Researcher: The target is a serine kinase from Eubacteriales, possibly a single domain of it: MVEKTVLLGKISDVKEFVKTVSEYGCDVDLISGKYIVDAKSIMGIFSLDLSKPILMRADCAEGDPLLADIDKFIFTAD

The starting antibody Fv, with VH and VL each numbered sequentially, is: VH: QVQLQQSGTELVMPGASVKMSCKASGYTSTNVFFHWVKQRPGQGLEWIGSIFLATGLTSHNEKFKGKATLTVDESSSTAYMQLSSLTSEDSAVYFCSRTEDEDFAMDYWGQGTSVTVSS VL: DIVLTQSPAILSVSPGERVSFSCRASQNVGRHLHWYQQRTNESPRLIIKYVSTLESGIPSRFSGSGSGTDFTLSINSVESEDIADYYCQQGLSDPETFGGGTKLELK

Backbone model:
């Protein structure tokens, strides 16, 4: 189980994120407050408050290629 | 049932700006995308950008960044597009359309707003 | 960008003939390919979404097929009301793109 924080600040980010995640077999969830949505559900993601970084949980190993493919969406607060 | 009503024809001077509207009626979920599409006379369809009504989240065709500004008024289910620094290349019909589904198919279209930039 | 290439540019057929419209994508779009009809001086109209799903009110003579990069719109018996331009579109990846269109005309 790997946790990351992602920022999906425009429609194209969400489309690209979902397309990328959907190419992998591991379960991926996005968590915003009380809401948990499947990261492969594009309309579910659009229902979240995307103005803020979102917690992602992936049921995969830390070396999984998925994590490299979504790296551009990963948010790291300084 | 769903109707997209666009604002009327614009005749404008080069260098001016124009702001057009697209009002949805008949079914007003806020979980909809509005799209703007350009069509020059006798030519095909070109996507300008999209905006999500509920949040104002946008995406633009890179070709139109700086040219087109997209906004929404959620309470009136209305999308707006402002075109700036108009040239003759901007003379076209501008359609709005919508998507309410995950496929990004444009299932309803407005009647179009004709913009003519005087030469 | 995903480029959609439609061919031919013009289809000229007699009434009652079967006609097919080709759309080829520069990248795999899966089944995220939609078809629109635009009659002269009208707005585009969605006729088929997701490759093969016929929209409400569209005659059953229209059908769609394909996947990945090669897609086909077909009319199994052309009628005069089908005279229009036809466009394919993808919204899977931004920028959203349309094909260049195919004009259907009667001989």
């Amino acid at each position: 189980m790997v946790e990351k924080t992602v920022l999906l600040g425009k429609i194209s980010d969400v489309k690209e994120f979902v397309k990328t995640v959907s190419e992998y077999g591991c379960d991926v969830d996005l968590i915003s407050g009380k809401y948990i949505v499947d990261a492969k559900s594009i309309m579910g993601i659009f229902s979240l408050d995307l103005s803020k970084p979102i917690l992602m949980r992936a049921d995969c190993a830390e070396g999984d290629p998925l994590l490299a493919d979504i790296d551009k969406f990963i948010f790291t607060a300084d | 049932q769903v109707q997209l009503q666009q604002s009327g024809t614009e005749l404008v001077m080069p260098g001016a700006s124009v702001k057009m509207s697209c009002k949805a009626s008949g079914y007003t979920s806020t979980n909809v995308f509005f799209h703007w599409v350009k069509q020059r006379p006798g030519q095909g369809l070109e996507w300008i950008g999209s905006i999500f009504l509920a949040t104002g989240l946008t995406s633009h065709n890179e070709k139109f960044k700086g040219k087109a500004t997209l906004t929404v008024d959620e309470s009136s289910s209305t999308a707006y597009m402002q075109l700036s620094s108009l040239t003759s290349e901007d003379s076209a019909v501008y359609f709005c359309s919508r998507t309410e589904d995950e496929d990004f198919a444009m299932d309803y279209w407005g009647q179009g707003t004709s913009v003519t930039v005087s030469s | 960008d995903i480029v959609l290439t439609q061919s031919p540019a013009i289809l000229s057929v007699s009434p009652g003939e079967r006609v097919s419209f080709s759309c080829r994508a520069s990248q795999n779009v899966g089944r995220h390919l939609h078809w629109y009809q635009q009659r002269t001086n009208e707005s585009p109209r969605l006729i088929i979404k997701y490759v093969s799903t016929l929209e409400s009110g569209i005659p059953s003579r229209f059908s769609g097929s394909g996947s990945g990069t090669d897609f086909t719109l077909s009319i199994n018996s052309v009628e005069s009301e089908d005279i229009a331009d036809y466009y394919c579109q993808q919204g899977l990846s931004d920028p959203e793109t349309f094909g260049g269109g195919t004009k259907l005309e009667l001989k």

Modeller: All structures and binding outcomes here are computed predictions, not measurements.

Researcher: The first trial combines VH N31M in CDR-H1, VH E100V in CDR-H3 and VL G91T in CDR-L3. Both original VH residues graze target Met43, while VL Gly91 hydrogen-bonds through its backbone to target Lys15. What happens?

Modeller: Predicted affinity rises, making this the running best. VH Met31 packs against target Met43 and Ser47, the other two positions keep their contacts, and VH Ser59 gains hydrogen bonds to target Ser12. Methionine's nonpolar reach may help, but the three substitutions cannot be credited separately.

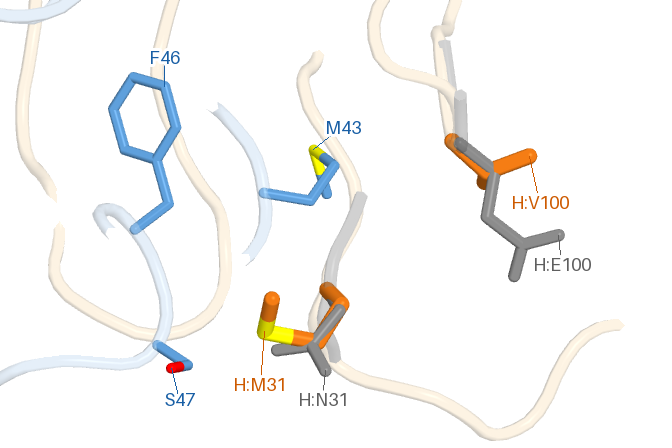
VH N31M and E100V near target Met43, Phe46 and Ser47, with old side chains gray, new ones orange and target residues blue. The close-ups each come from a single predicted structure, whose polar contacts are dashed; some don't hold up in repeat predictions, and the text doesn't count them.

Researcher: Next come VH L57Y in CDR-H2 and VL T91Q and D94H. VH Leu57 lies against target Gly9, Lys10, Ile11 and Phe46. VL Thr91 hydrogen-bonds to target Lys15, and VL Asp94 forms a salt bridge with it.

Modeller: This ranks far worse and is dropped. VH Tyr57 adds hydrogen bonds to the target backbone and VL Gln91 keeps its bond, but VL His94 loses the salt bridge, and VH Thr58 and Ser59 lose hydrogen bonds. Those losses plausibly outweigh the gains.

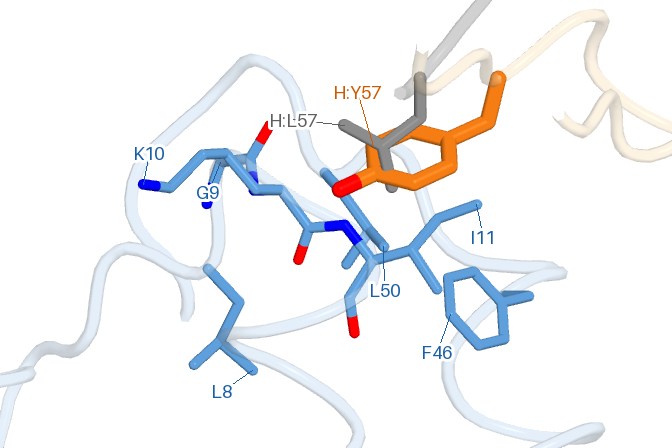
VH L57Y beside target Gly9, Lys10, Ile11, Phe46 and Leu50.

Researcher: What about VL S93L, at a CDR-L3 serine with no lasting target contact?

Modeller: It scores above the running best and is kept. VL Leu93 rests against target Glu16 and Lys19, while a few contacts shift elsewhere. Both are charged helix residues, but their hydrocarbon stems probably offer leucine a surface.

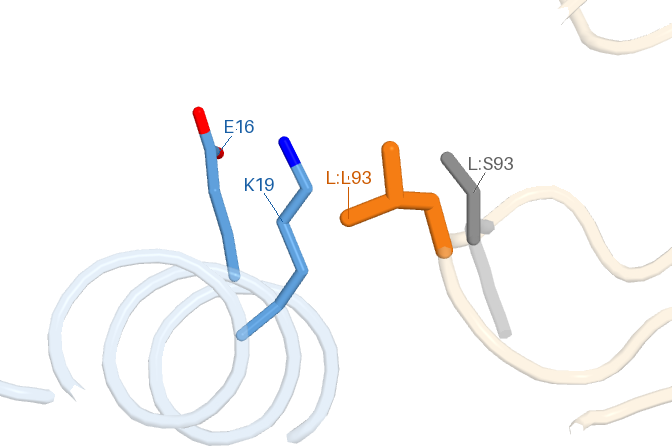
VL S93L beside target Glu16 and Lys19.

Researcher: VH F33N replaces a CDR-H1 ring that touches target Ile11, Met43 and Phe46. How does it fare?

Modeller: Predicted affinity falls sharply, so phenylalanine stays. VH Asn33 only brushes target Ile11 and Phe46, and seems too small and polar to cover this hydrophobic patch.

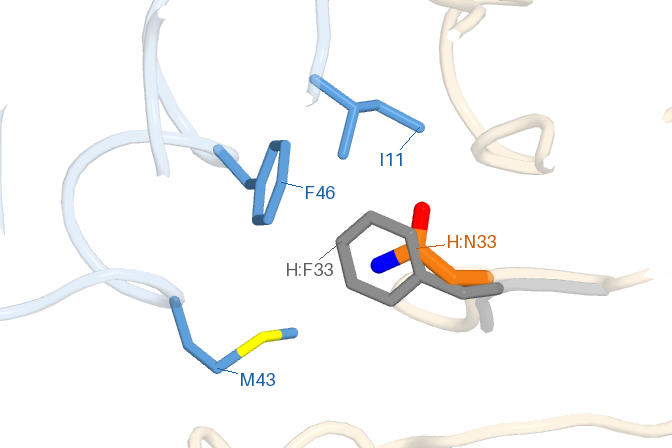
VH F33N with target Ile11, Met43 and Phe46.

Researcher: And VL R31S in CDR-L1, where arginine makes no persistent contact?

Modeller: It is predicted to be neutral and is not adopted. Serine makes no persistent contact either, suggesting this position contributes little.

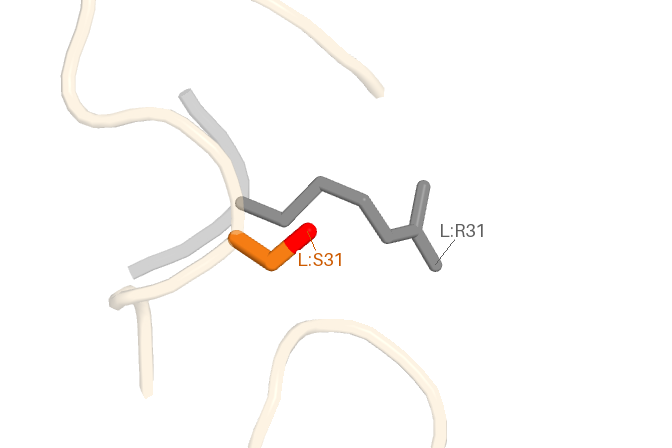
VL R31S, with no target residue close enough to draw.

Researcher: VH Phe52 in CDR-H2 leans on target Phe46. What does F52N do?

Modeller: The variant is predicted to bind more weakly and is set aside. VH Asn52 loses that contact and just grazes target Ile11, while VH Met31 loses target Ser47. Reduced nonpolar packing is the likely cost.

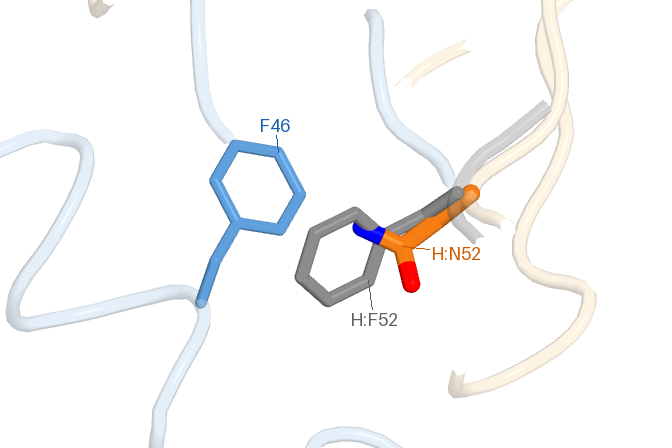
VH F52N beside target Phe46.

Researcher: VH T99S changes a CDR-H3 threonine with no stable target contact. What is the result?

Modeller: It ranks better and becomes the running best. Serine also lacks stable contact, though VL Asp94 gains a hydrogen bond to the backbone of target Ser12. The effect may be indirect; the local contacts do not explain it.

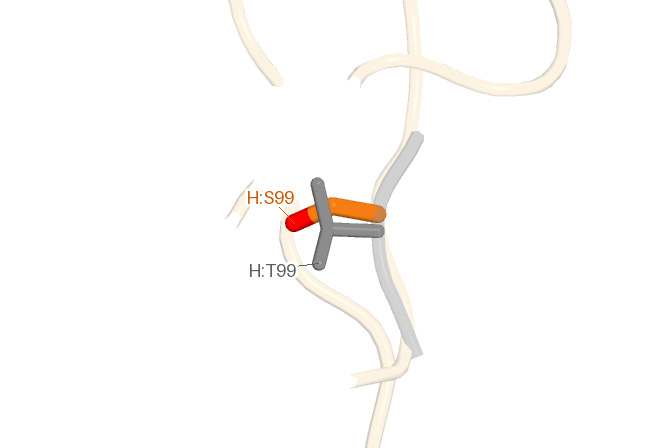
VH T99S, with no target residue within drawing range.

Researcher: How about VH S59D in CDR-H2, where serine sits against target Ile11?

Modeller: That is predicted to be deleterious, so serine remains. VH Asp59 touches target Lys10 and hydrogen-bonds to Ser12, but leaves Ile11, and VL Asp94 loses its new hydrogen bond. A carboxylate may fit poorly at the edge of the hydrophobic patch.

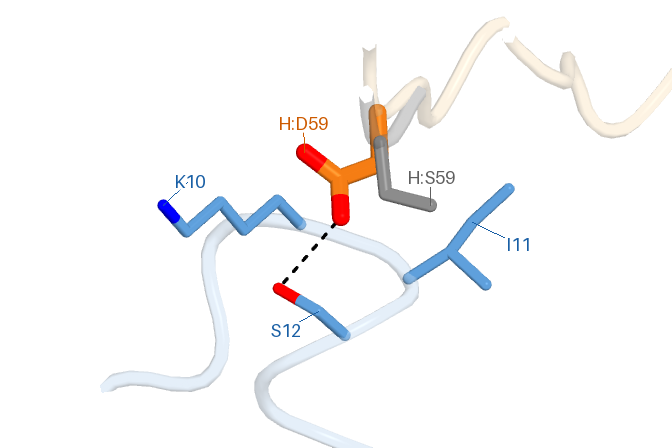
VH S59D with target Lys10, Ile11 and Ser12.

Researcher: VH F52V returns to the ring that meets target Phe46. How does valine compare?

Modeller: It scores about level with the running best, which stands. VH Val52 contacts both target Ile11 and Phe46. Together with the asparagine result, this suggests that nonpolar character matters more here than an aromatic ring.

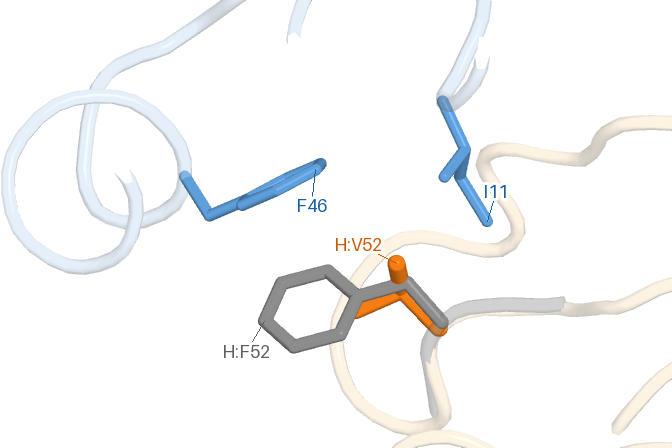
VH F52V beside target Ile11 and Phe46.

Researcher: Now VH M31N and VL T91G restore starting residues, alongside VH E102G in CDR-H3. Beforehand, VH Met31 touches target Met43 and Ser47, VL Thr91 bonds to target Lys15, and VH Glu102 rests on target Ile42.

Modeller: Predicted affinity is about unchanged, and the set is not carried forward. VH Asn31 still meets target Met43, VL Gly91 keeps the backbone bond, and VH Gly102 only skims target Ile42 and Met43. The contacts do not explain why reduced packing is tolerated; the substitutions could offset one another.

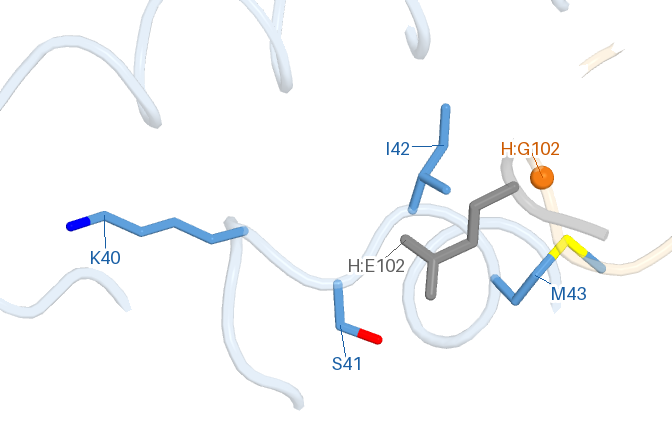
VH E102G near target Lys40, Ser41, Ile42 and Met43.

Researcher: What of VH I51V, at a CDR-H2 residue that hardly reaches target Ile11?

Modeller: It ranks about the same, and isoleucine is retained. Valine makes the same marginal contact, so the missing methyl group appears unimportant.

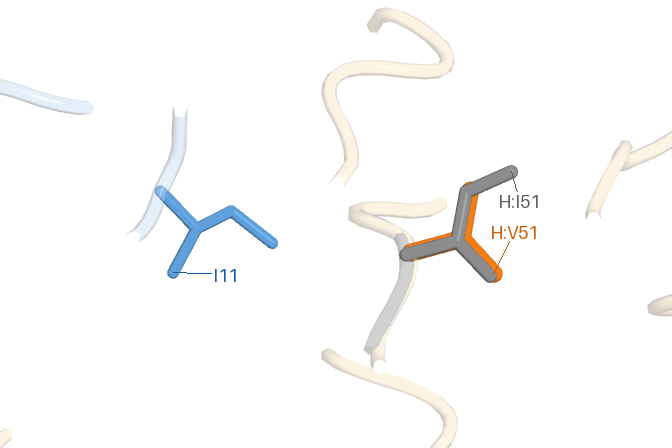
VH I51V near target Ile11.

Researcher: That same VH I51V now joins VH T58A and VL T91R. VH Thr58 in CDR-H2 shares a backbone-to-backbone hydrogen bond with target Ile11, and VL Thr91 has its bond to target Lys15.

Modeller: The combination scores below the running best and is discarded. VH Ala58 keeps its bond, but VL Arg91 loses the one to target Lys15, and hydrogen bonds around target Ser12 rearrange. A positive charge near that lysine may be unfavorable, although this trial does not isolate arginine.

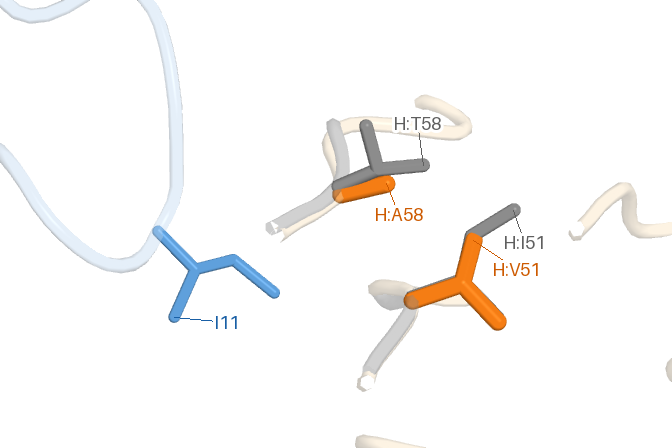
VH T58A and I51V beside target Ile11.

Researcher: Consider VH S59M, VH F104W and VL L93N together. VH Ser59 touches target Ile11, VH Phe104 in CDR-H3 meets target Ile11, Lys15 and Ile42, and VL Leu93 covers target Glu16 and Lys19.

Modeller: This variant is predicted to bind much more weakly and is not kept. VH Met59 and Trp104 reach additional target residues, but VL Asn93 trades its packing for a hydrogen bond to target Lys19, and VL Asp94 loses target Ser12. Crowding by the larger side chains or loss of leucine could be responsible.

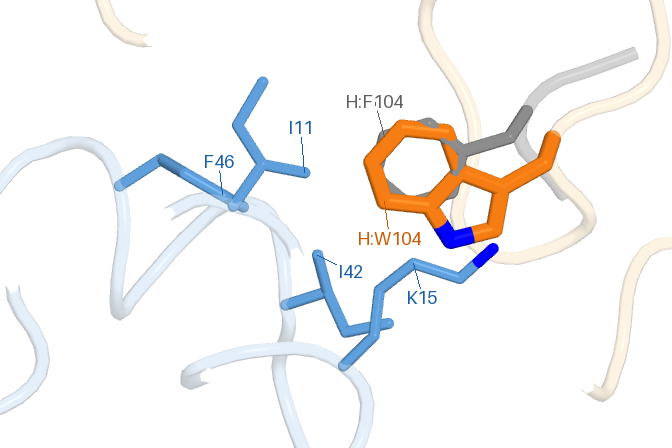
VH F104W among target Ile11, Lys15, Ile42 and Phe46.

Researcher: VL Asp94 hydrogen-bonds to target Ser12 and pairs with target Lys15. What follows from D94W alone?

Modeller: It ranks far worse, so aspartate stays. Tryptophan cannot be placed reliably, leaving its contacts unknown. It cannot form a salt bridge, however, and that loss would also fit the earlier trial with histidine here.

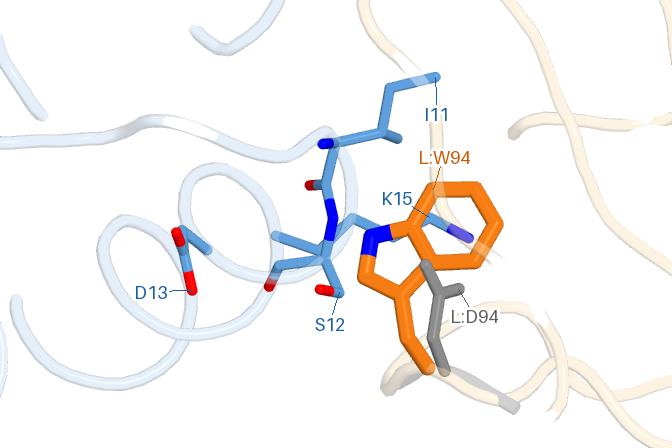
VL D94W laid onto the earlier design's pose, near target Ile11, Ser12, Asp13 and Lys15.

Researcher: And VH L57I, where leucine contacts target Gly9, Lys10, Ile11 and Phe46?

Modeller: The substitution is predicted to be neutral and is left out. Isoleucine keeps those contacts and adds target Leu50, so either isomer seems to fill the space adequately.

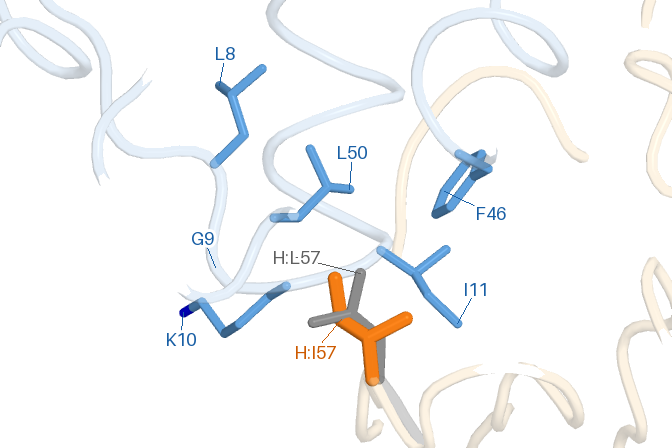
VH L57I beside target Gly9, Lys10, Ile11, Phe46 and Leu50.

Researcher: Which design is best overall?

Modeller: The one carrying VH N31M, T99S and E100V with VL G91T and S93L. It ranks far better than the start, and its interface is predicted with confidence: VH: QVQLQQSGTELVMPGASVKMSCKASGYTSTMVFFHWVKQRPGQGLEWIGSIFLATGLTSHNEKFKGKATLTVDESSSTAYMQLSSLTSEDSAVYFCSRSVDEDFAMDYWGQGTSVTVSS VL: DIVLTQSPAILSVSPGERVSFSCRASQNVGRHLHWYQQRTNESPRLIIKYVSTLESGIPSRFSGSGSGTDFTLSINSVESEDIADYYCQQTLLDPETFGGGTKLELK

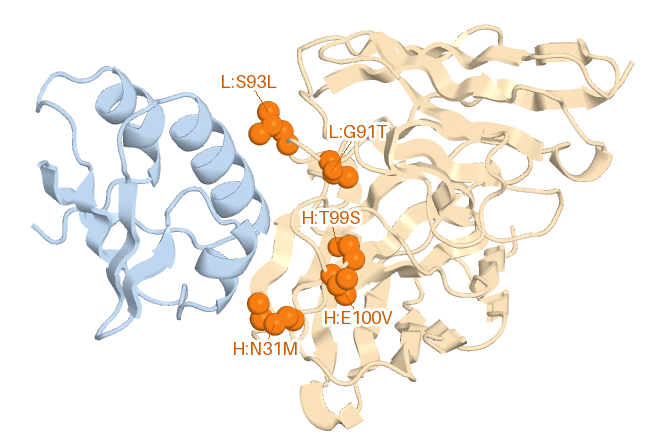
The final complex, with the target pale blue, the binder pale orange and side chains that differ from the start as orange spheres.

Researcher: What does this target want from a binder?

Modeller: The predictions favor nonpolar cover over target Ile11, Ile42, Met43 and Phe46. That comes from VH Phe33 and Phe104, phenylalanine or valine at VH 52, and leucine or isoleucine at VH 57. Around target Lys15, they favor the salt bridges from VL Asp94 and Glu96, though the latter is never varied, and a backbone hydrogen bond from VL 91. Leucine at VL 93 is preferred against target Glu16 and Lys19, and serine at VH 59 and 99.

They disfavor asparagine at VH 33 or 52, aspartate at VH 59, and giving up the carboxylate at VL 94. Arginine at VL 91 and extra bulk at VH 57, 59 or 104 are suspect too, but only on the evidence of combined substitutions.